The target is a putative esterase from Pseudobdellovibrionaceae.

Target sequence: MRAVSTFSRDVHVYETDMMGIVHHSNYLRFCEEARVDWCRRNGLIGGKIEDVFGLTVLETAVRHIKPIRFGDRVVIQTQVKLEKIRLIFQYRLLVNEVSMCVAQTTHCCLDLNFKVKKPSPELVKQVEKEKWTETWL

Starting minibinder: REVFERNGTRVIIDTERLPNGFVRLRIWLYREKNGKEDESYREFLLPSEDLVPEKVERSIREFDARN

Predicted starting complex, target first:
């Protein structure tokens, strides 16, 4: 059983403004990259990032703590839990071990008619391996 | 797009209408206190516009309670 999943990436110049500060819209993109990485490592998507039949984002929350800048190496810690039919990802974005941003996305599975369906047995199995010991947000 | 301020918290709201009566609600929350700036973002995919007021009020309360 793993305590915390991590994903790392460097900040690119086109993700920043003229002062080298990351645009707030890109924080959620960083979170998405970490979420997709988690899903791929656990065999939950076939490598297609546009596969909407798996997860639909119902809610997003972001708390900005310190600005991330061009040249930073971002480590994204991800914890995942399942509450009934809702899959919850929580992210902590670190630069040099300092928390820069905390975010959460809440998902459920929707069919093509936007009706809720049960999480797959495979999704449930993979989430049950996860540990959520403290809330970061 | 709505913009207002309540008890020192600046709130920006954007509501986007989607097919089948769905609404995407985006909320930006900003507050400066003791020289520190606090900033949060909330986003919701809602099955009805009727849910917008409740989500806005809850989001503001949660933000203010943290600060």
């Amino acid at each position: 059983m793993r305590a915390v999943s991590t994903f790392s990436r460097d900040v690119h110049v086109y993700e920043t403004d003229m002062m080298g500060i990351v645009h707030h819209s890109n924080y959620l993109r960083f979170c998405e990259e970490a979420r997709v990485d988690w899903c791929r490592r656990n065999g939950l998507i076939g490598g297609k990032i546009e596969d909407v039949f798996g997860l639909t984002v119902l809610e997003t929350a972001v708390r900005h703590i310190k600005p991330i800048r061009f040249g930073d190496r971002v480590v994204i810690q991800t914890q995942v839990k399942l509450e009934k039919i809702r899959l919850i990802f929580q992210y902590r974005l670190l630069v040099n071990e300092v928390s820069m941003c905390v975010a959460q996305t809440t998902h459920c599975c929707l069919d093509l008619n936007f009706k809720v369906k049960k999480p797959s047995p495979e999704l449930v199995k993979q989430v049950e391996k996860e540990k959520w010991t403290e809330t970061w947000l | 797009r709505e913009v207002f301020e309540r008890n020192g918290t600046r709130v920006i709201i954007d509501t986007e209408r989607l097919p089948n009566g769905f609404v995407r609600l985006r909320i930006w929350l900003y507050r400066e206190k003791n020289g520190k700036e606090d900033e949060s973002y909330r986003e919701f995919l809602l099955p009805s516009e009727d849910l917008v007021p409740e989500k806005v009020e809850r989001s503001i309360r949660e933000f203010d309670a943290r600060n």

All structures and binding outcomes here are computed predictions, not measurements.

The first design changes binder asparagine 20 to isoleucine and glutamate 39 to phenylalanine, and predicted affinity is conserved. Phe39, on the binder's fourth strand, gives up a hydrogen bond to target His24 but still lies against His24 and His64 and pairs with the His64 backbone. Binder loop residue 20 and nearby Phe22 both lose touch with target Phe114, so that contact looks dispensable. The starting sequence remains the template, the best design so far, on which each new one is built.

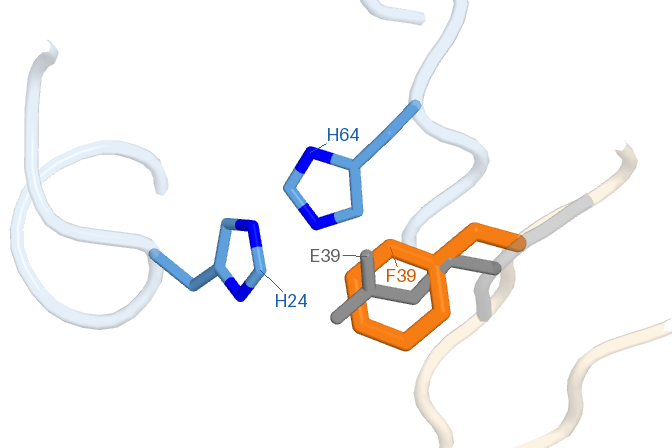
Glutamate 39 to phenylalanine beside target His24 and His64, with the old side chain gray, the new one orange and target residues blue. Dashes in these pictures mark polar contacts in a single prediction; some don't hold up in repeat predictions, and the text doesn't count them.

In this model, changing phenylalanine 22 to arginine and arginine 42 to tyrosine appears to weaken binding. The binder docks differently: Arg22, on its third strand, has no stable partner, and residue 42 moves from target Ala61 to Arg63. Either mutation could be behind the shift.

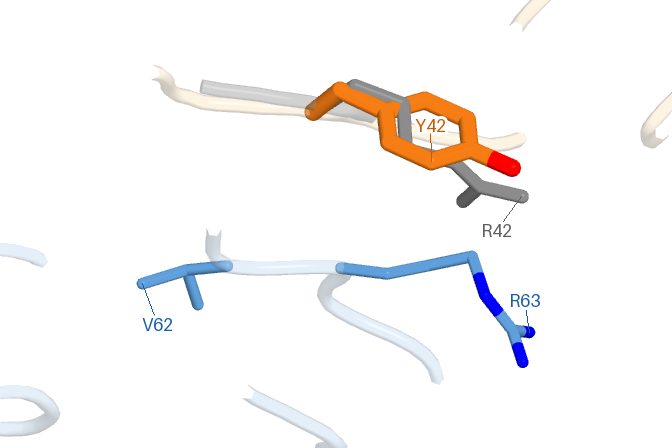
Arginine 42 to tyrosine near target Val62 and Arg63, with the old binder laid onto the new pose.

The design with glutamate 43 to lysine and lysine 55 to glutamate may well bind far less tightly than the template. In the template, binder Glu43 pairs with the backbone of target Thr60, while Lys55, on the binder's helix, grazes target Glu59. A new carboxylate might repel Glu59, but the model cannot place this binder reliably, so that is conjecture.

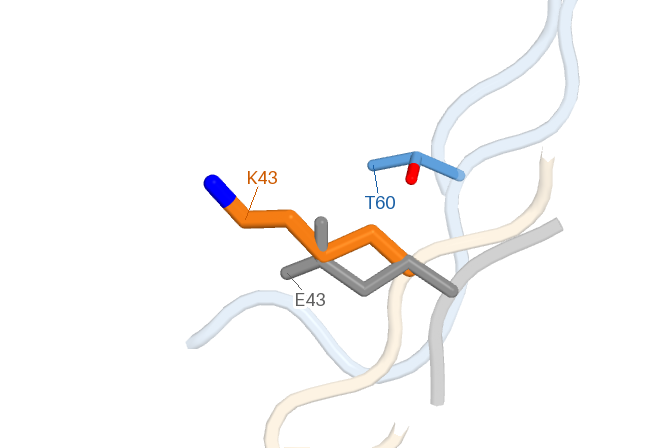
Glutamate 43 to lysine beside target Thr60.

Per the model, glutamate 43 to leucine with leucine 45 to glutamine probably lowers affinity sharply. Both positions normally hydrogen-bond through their backbones, to target Thr60 and Leu58 respectively. The new residues could in principle do the same, and with no dependable complex to inspect, the contacts leave the loss unexplained.

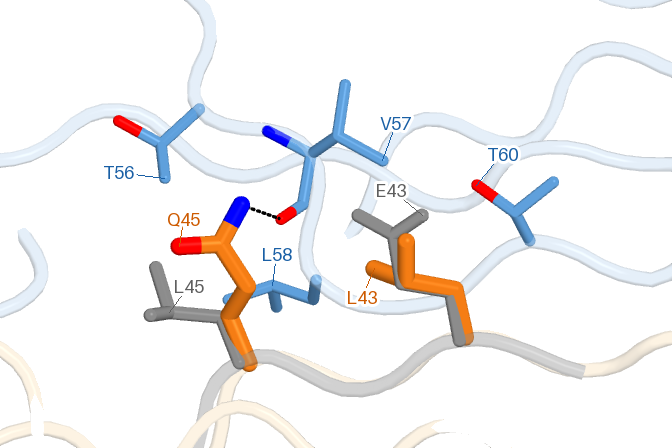
Glutamate 43 to leucine and leucine 45 to glutamine along target Thr56, Val57, Leu58 and Thr60.

Introduced together, tyrosine 41 to glutamate and glutamate 43 to tyrosine improve predicted affinity. These side chains share a face of the binder strand, so the swap moves the ring along it. Tyr43 takes over the contact with target Leu28 and also rests on Thr60. Glu41 lies against target His24 and His64, hydrogen-bonding to the latter, and both positions keep their backbone pairing. A carboxylate plausibly suits the histidines while the ring still covers the leucine, although the contributions cannot be separated. Binder Phe22 again leaves target Phe114. This becomes the template.

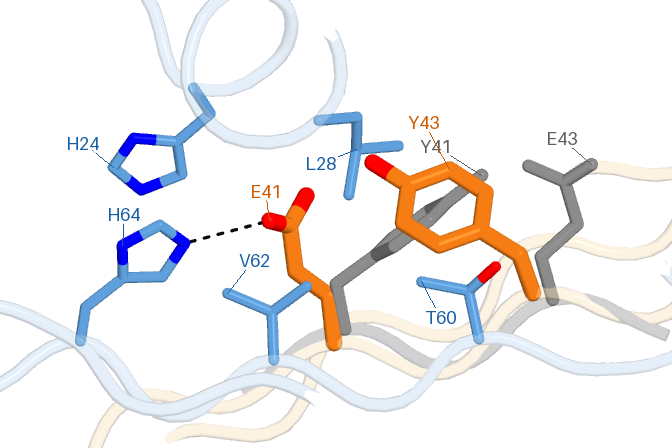
Tyrosine 41 to glutamate and glutamate 43 to tyrosine among target His24, Leu28, Thr60, Val62 and His64.

Changing arginine 42 to aspartate and lysine 55 to tyrosine leaves the modelled binder much worse at binding. Arg42 had rested on target Ala61, with Lys55 just reaching target Glu59, and now no convincing pose emerges. Removing two positive charges and adding a negative one near that glutamate may be unfavorable, and aspartate is also a poor strand former.

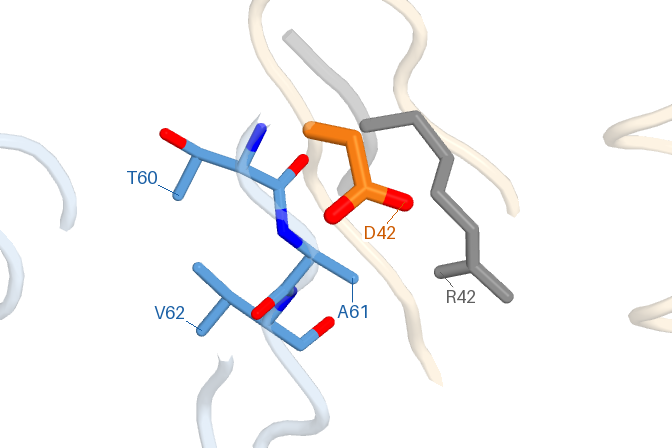
Arginine 42 to aspartate near target Thr60, Ala61 and Val62, with the variant laid onto the template's pose.

With phenylalanine 44 to isoleucine and arginine 66 to aspartate, the binder is expected to hold far less tightly. Ile44 still meets target Glu59, but Asp66, on the helix, only brushes target Arg63, where arginine had packed despite the like charge. Binder Glu41 also loses target His64, and Tyr43 stops packing against target Thr60. A new salt bridge from binder Arg42 to Glu59 apparently cannot offset this loosening.

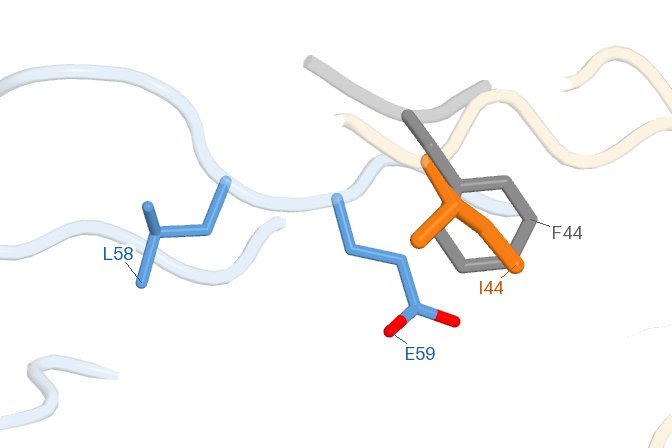
Phenylalanine 44 to isoleucine beside target Leu58 and Glu59.

According to the model, phenylalanine 44 to histidine with arginine 66 to asparagine probably cuts affinity severely. No trustworthy arrangement is found. The smaller, polar replacements may fail to reproduce the packing against target Glu59 and Arg63.

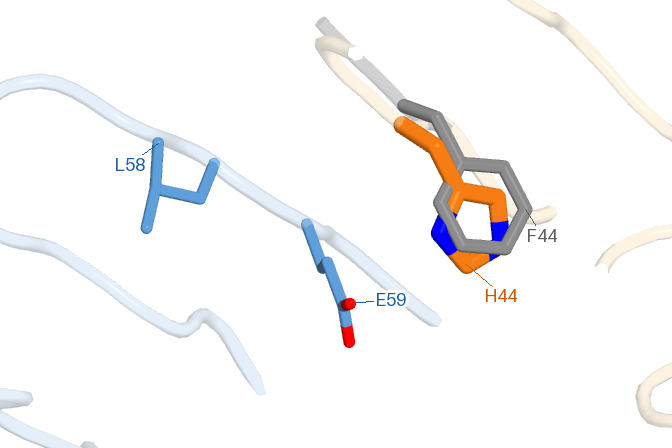
Phenylalanine 44 to histidine beside target Leu58 and Glu59.

Introducing arginine 42 to tyrosine and tyrosine 43 to glycine gives a higher computed affinity. Tyr42 sits on target Ala61, whose small methyl group should leave room for a ring. Gly43 gives up the packing on target Leu28 and Thr60, but keeps its backbone pairing with Thr60 and adds another hydrogen bond from its backbone to that residue. Perhaps a closer fit between the strands repays the lost packing. Tyr42 also appeared in the weaker second design, so its setting seems to matter. Both mutations enter the template.

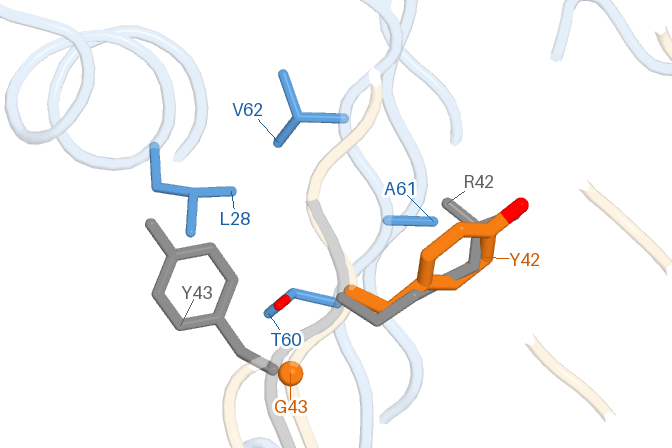
Arginine 42 to tyrosine and tyrosine 43 to glycine with target Leu28, Thr60, Ala61 and Val62.

In this model, tyrosine 42 to tryptophan with leucine 45 to valine appears to make a far poorer binder. Trp42 keeps target Ala61 and reaches Leu137, and Val45 still pairs with target Leu58. However, the salt bridge from binder Arg58 to target Glu59 disappears, which may cost more than the larger ring gains.

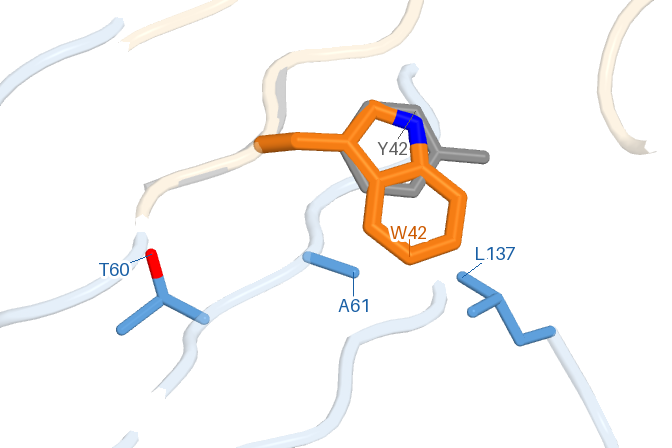
Tyrosine 42 to tryptophan with target Thr60, Ala61 and Leu137.

The design carrying glutamate 39 to arginine and leucine 45 to alanine is predicted to bind less tightly than the template. Both positions keep their backbone pairing, and binder Ser40 gains a hydrogen bond to the backbone of target Val62. Arg39 stays on target His64 but leaves His24. These contacts do not settle the cause; a positive charge near the histidines or alanine's weaker preference for strands could contribute.

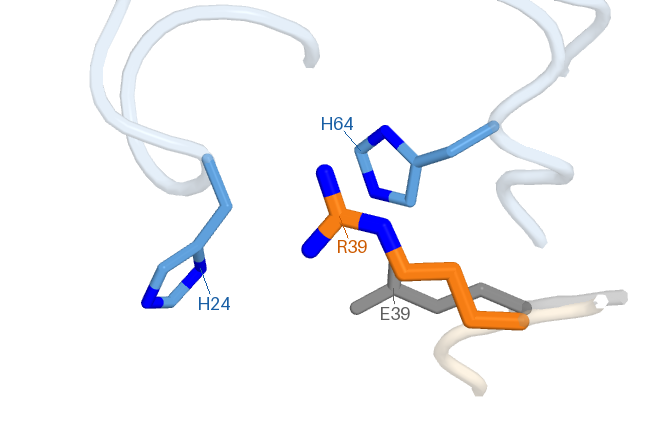
Glutamate 39 to arginine beside target His24 and His64.

Per the model, glutamate 41 to isoleucine with phenylalanine 44 to glutamine probably reduces affinity greatly. The binder's placement becomes uncertain. Isoleucine cannot make Glu41's side-chain hydrogen bond to target His64, and glutamine removes the ring that lay on target Glu59, so either could be responsible.

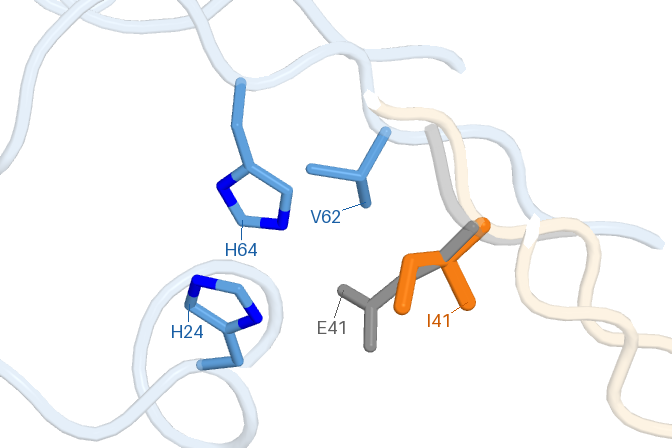
Glutamate 41 to isoleucine near target His24, Val62 and His64, with the variant laid onto the template's pose.

Put into the binder, glutamate 39 to serine and arginine 66 to histidine leave predicted affinity about the same. Ser39 retains the backbone pairing with target His64 while packing on neither histidine, suggesting that the backbone matters most here. Binder residue 66, which touches target Leu137 in this template, now lies on Arg63. The template is unchanged.

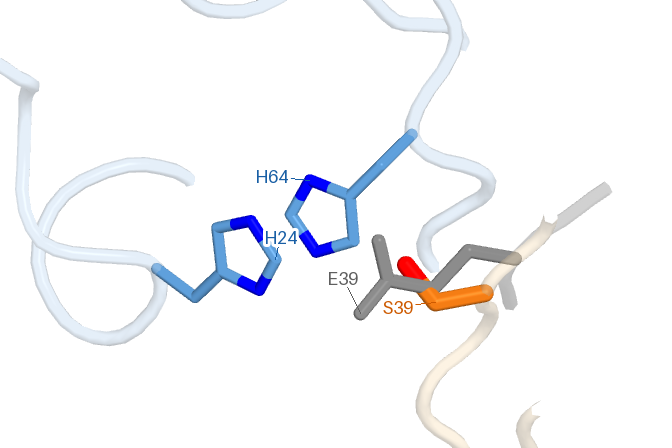
Glutamate 39 to serine beside target His24 and His64.

Changing glutamate 39 to histidine and glycine 43 to tryptophan appears to leave modelled binding much weaker. The template pairs these positions with target His64 and Thr60, but this design has no reliable docking. Tryptophan may be too bulky beside Thr60, although tyrosine fitted there earlier and His39 could share the blame.

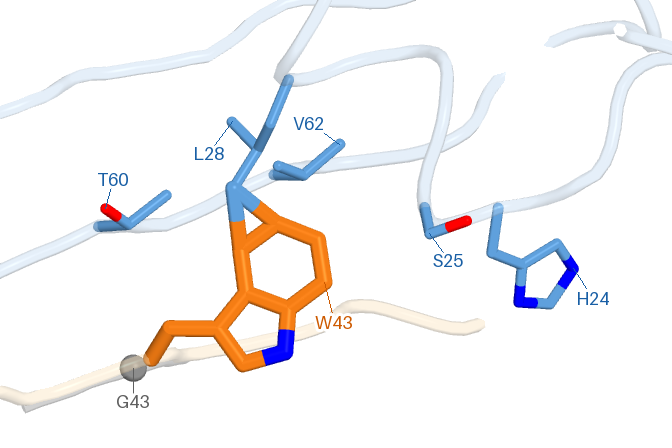
Glycine 43 to tryptophan among target His24, Ser25, Leu28, Thr60 and Val62.

A binder with glutamate 41 to lysine and phenylalanine 44 to leucine is expected to bind far less tightly. The model settles on no credible complex. Lysine puts a positive charge where a carboxylate bonded to target His64, and leucine removes the aromatic surface over target Glu59, both plausible costs.

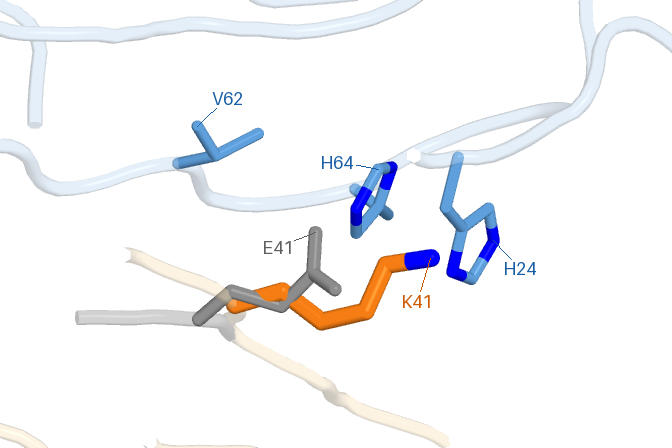
Glutamate 41 to lysine near target His24, Val62 and His64, with the variant laid onto the template's pose.

By the model's estimate, phenylalanine 44 to leucine with lysine 55 to leucine probably lowers affinity steeply. Both residues leave target Glu59 as the binder adopts another pose, with Leu44 on target Gly54 and Phe114, and Leu55 also on Phe114. The leucines may favor that greasier patch at the expense of the original fit.

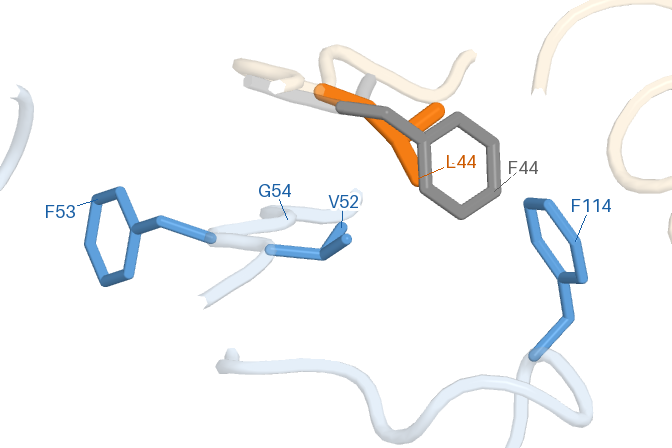
Phenylalanine 44 to leucine near target Val52, Phe53, Gly54 and Phe114, with the old binder laid onto the new pose.

The best design overall is the ninth, predicted to bind far better than the start and with a confidently modelled interface. Its net mutations are tyrosine 41 to glutamate, arginine 42 to tyrosine and glutamate 43 to glycine.

Final sequence: REVFERNGTRVIIDTERLPNGFVRLRIWLYREKNGKEDESEYGFLLPSEDLVPEKVERSIREFDARN

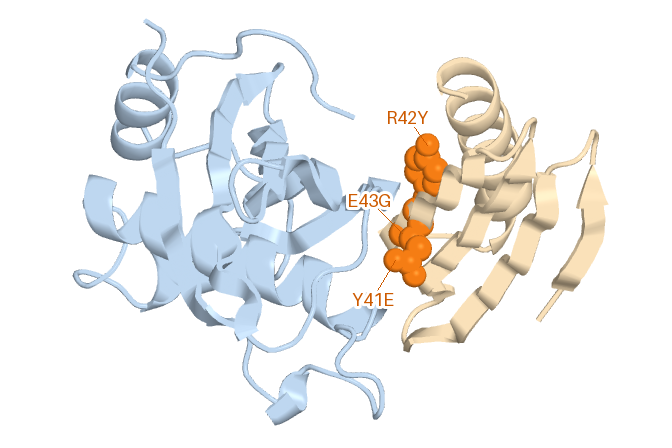
The final complex, with the target pale blue, the binder pale orange and side chains that differ from the start as orange spheres.

The predictions favor a binder strand that pairs through residues 39, 41, 43 and 45 with the backbones of target His64, Val62, Thr60 and Leu58. On that strand, they prefer glutamate at 41 to hydrogen-bond with target His64, and tyrosine at 42 over target Ala61 in combination with glycine at 43. They also favor keeping binder Leu45, and meeting target Glu59 with the ring of Phe44 and the positive charge of Arg58. Binder position 39 is more forgiving, accepting phenylalanine or serine, and 66 accepts histidine.

Every design that replaces binder Phe44, Leu45 or Lys55 fares worse, as do those with isoleucine or lysine at 41, aspartate or tryptophan at 42, or lysine, leucine or tryptophan at 43. The predictions argue against those changes, with the caution that each is seen only alongside a second mutation.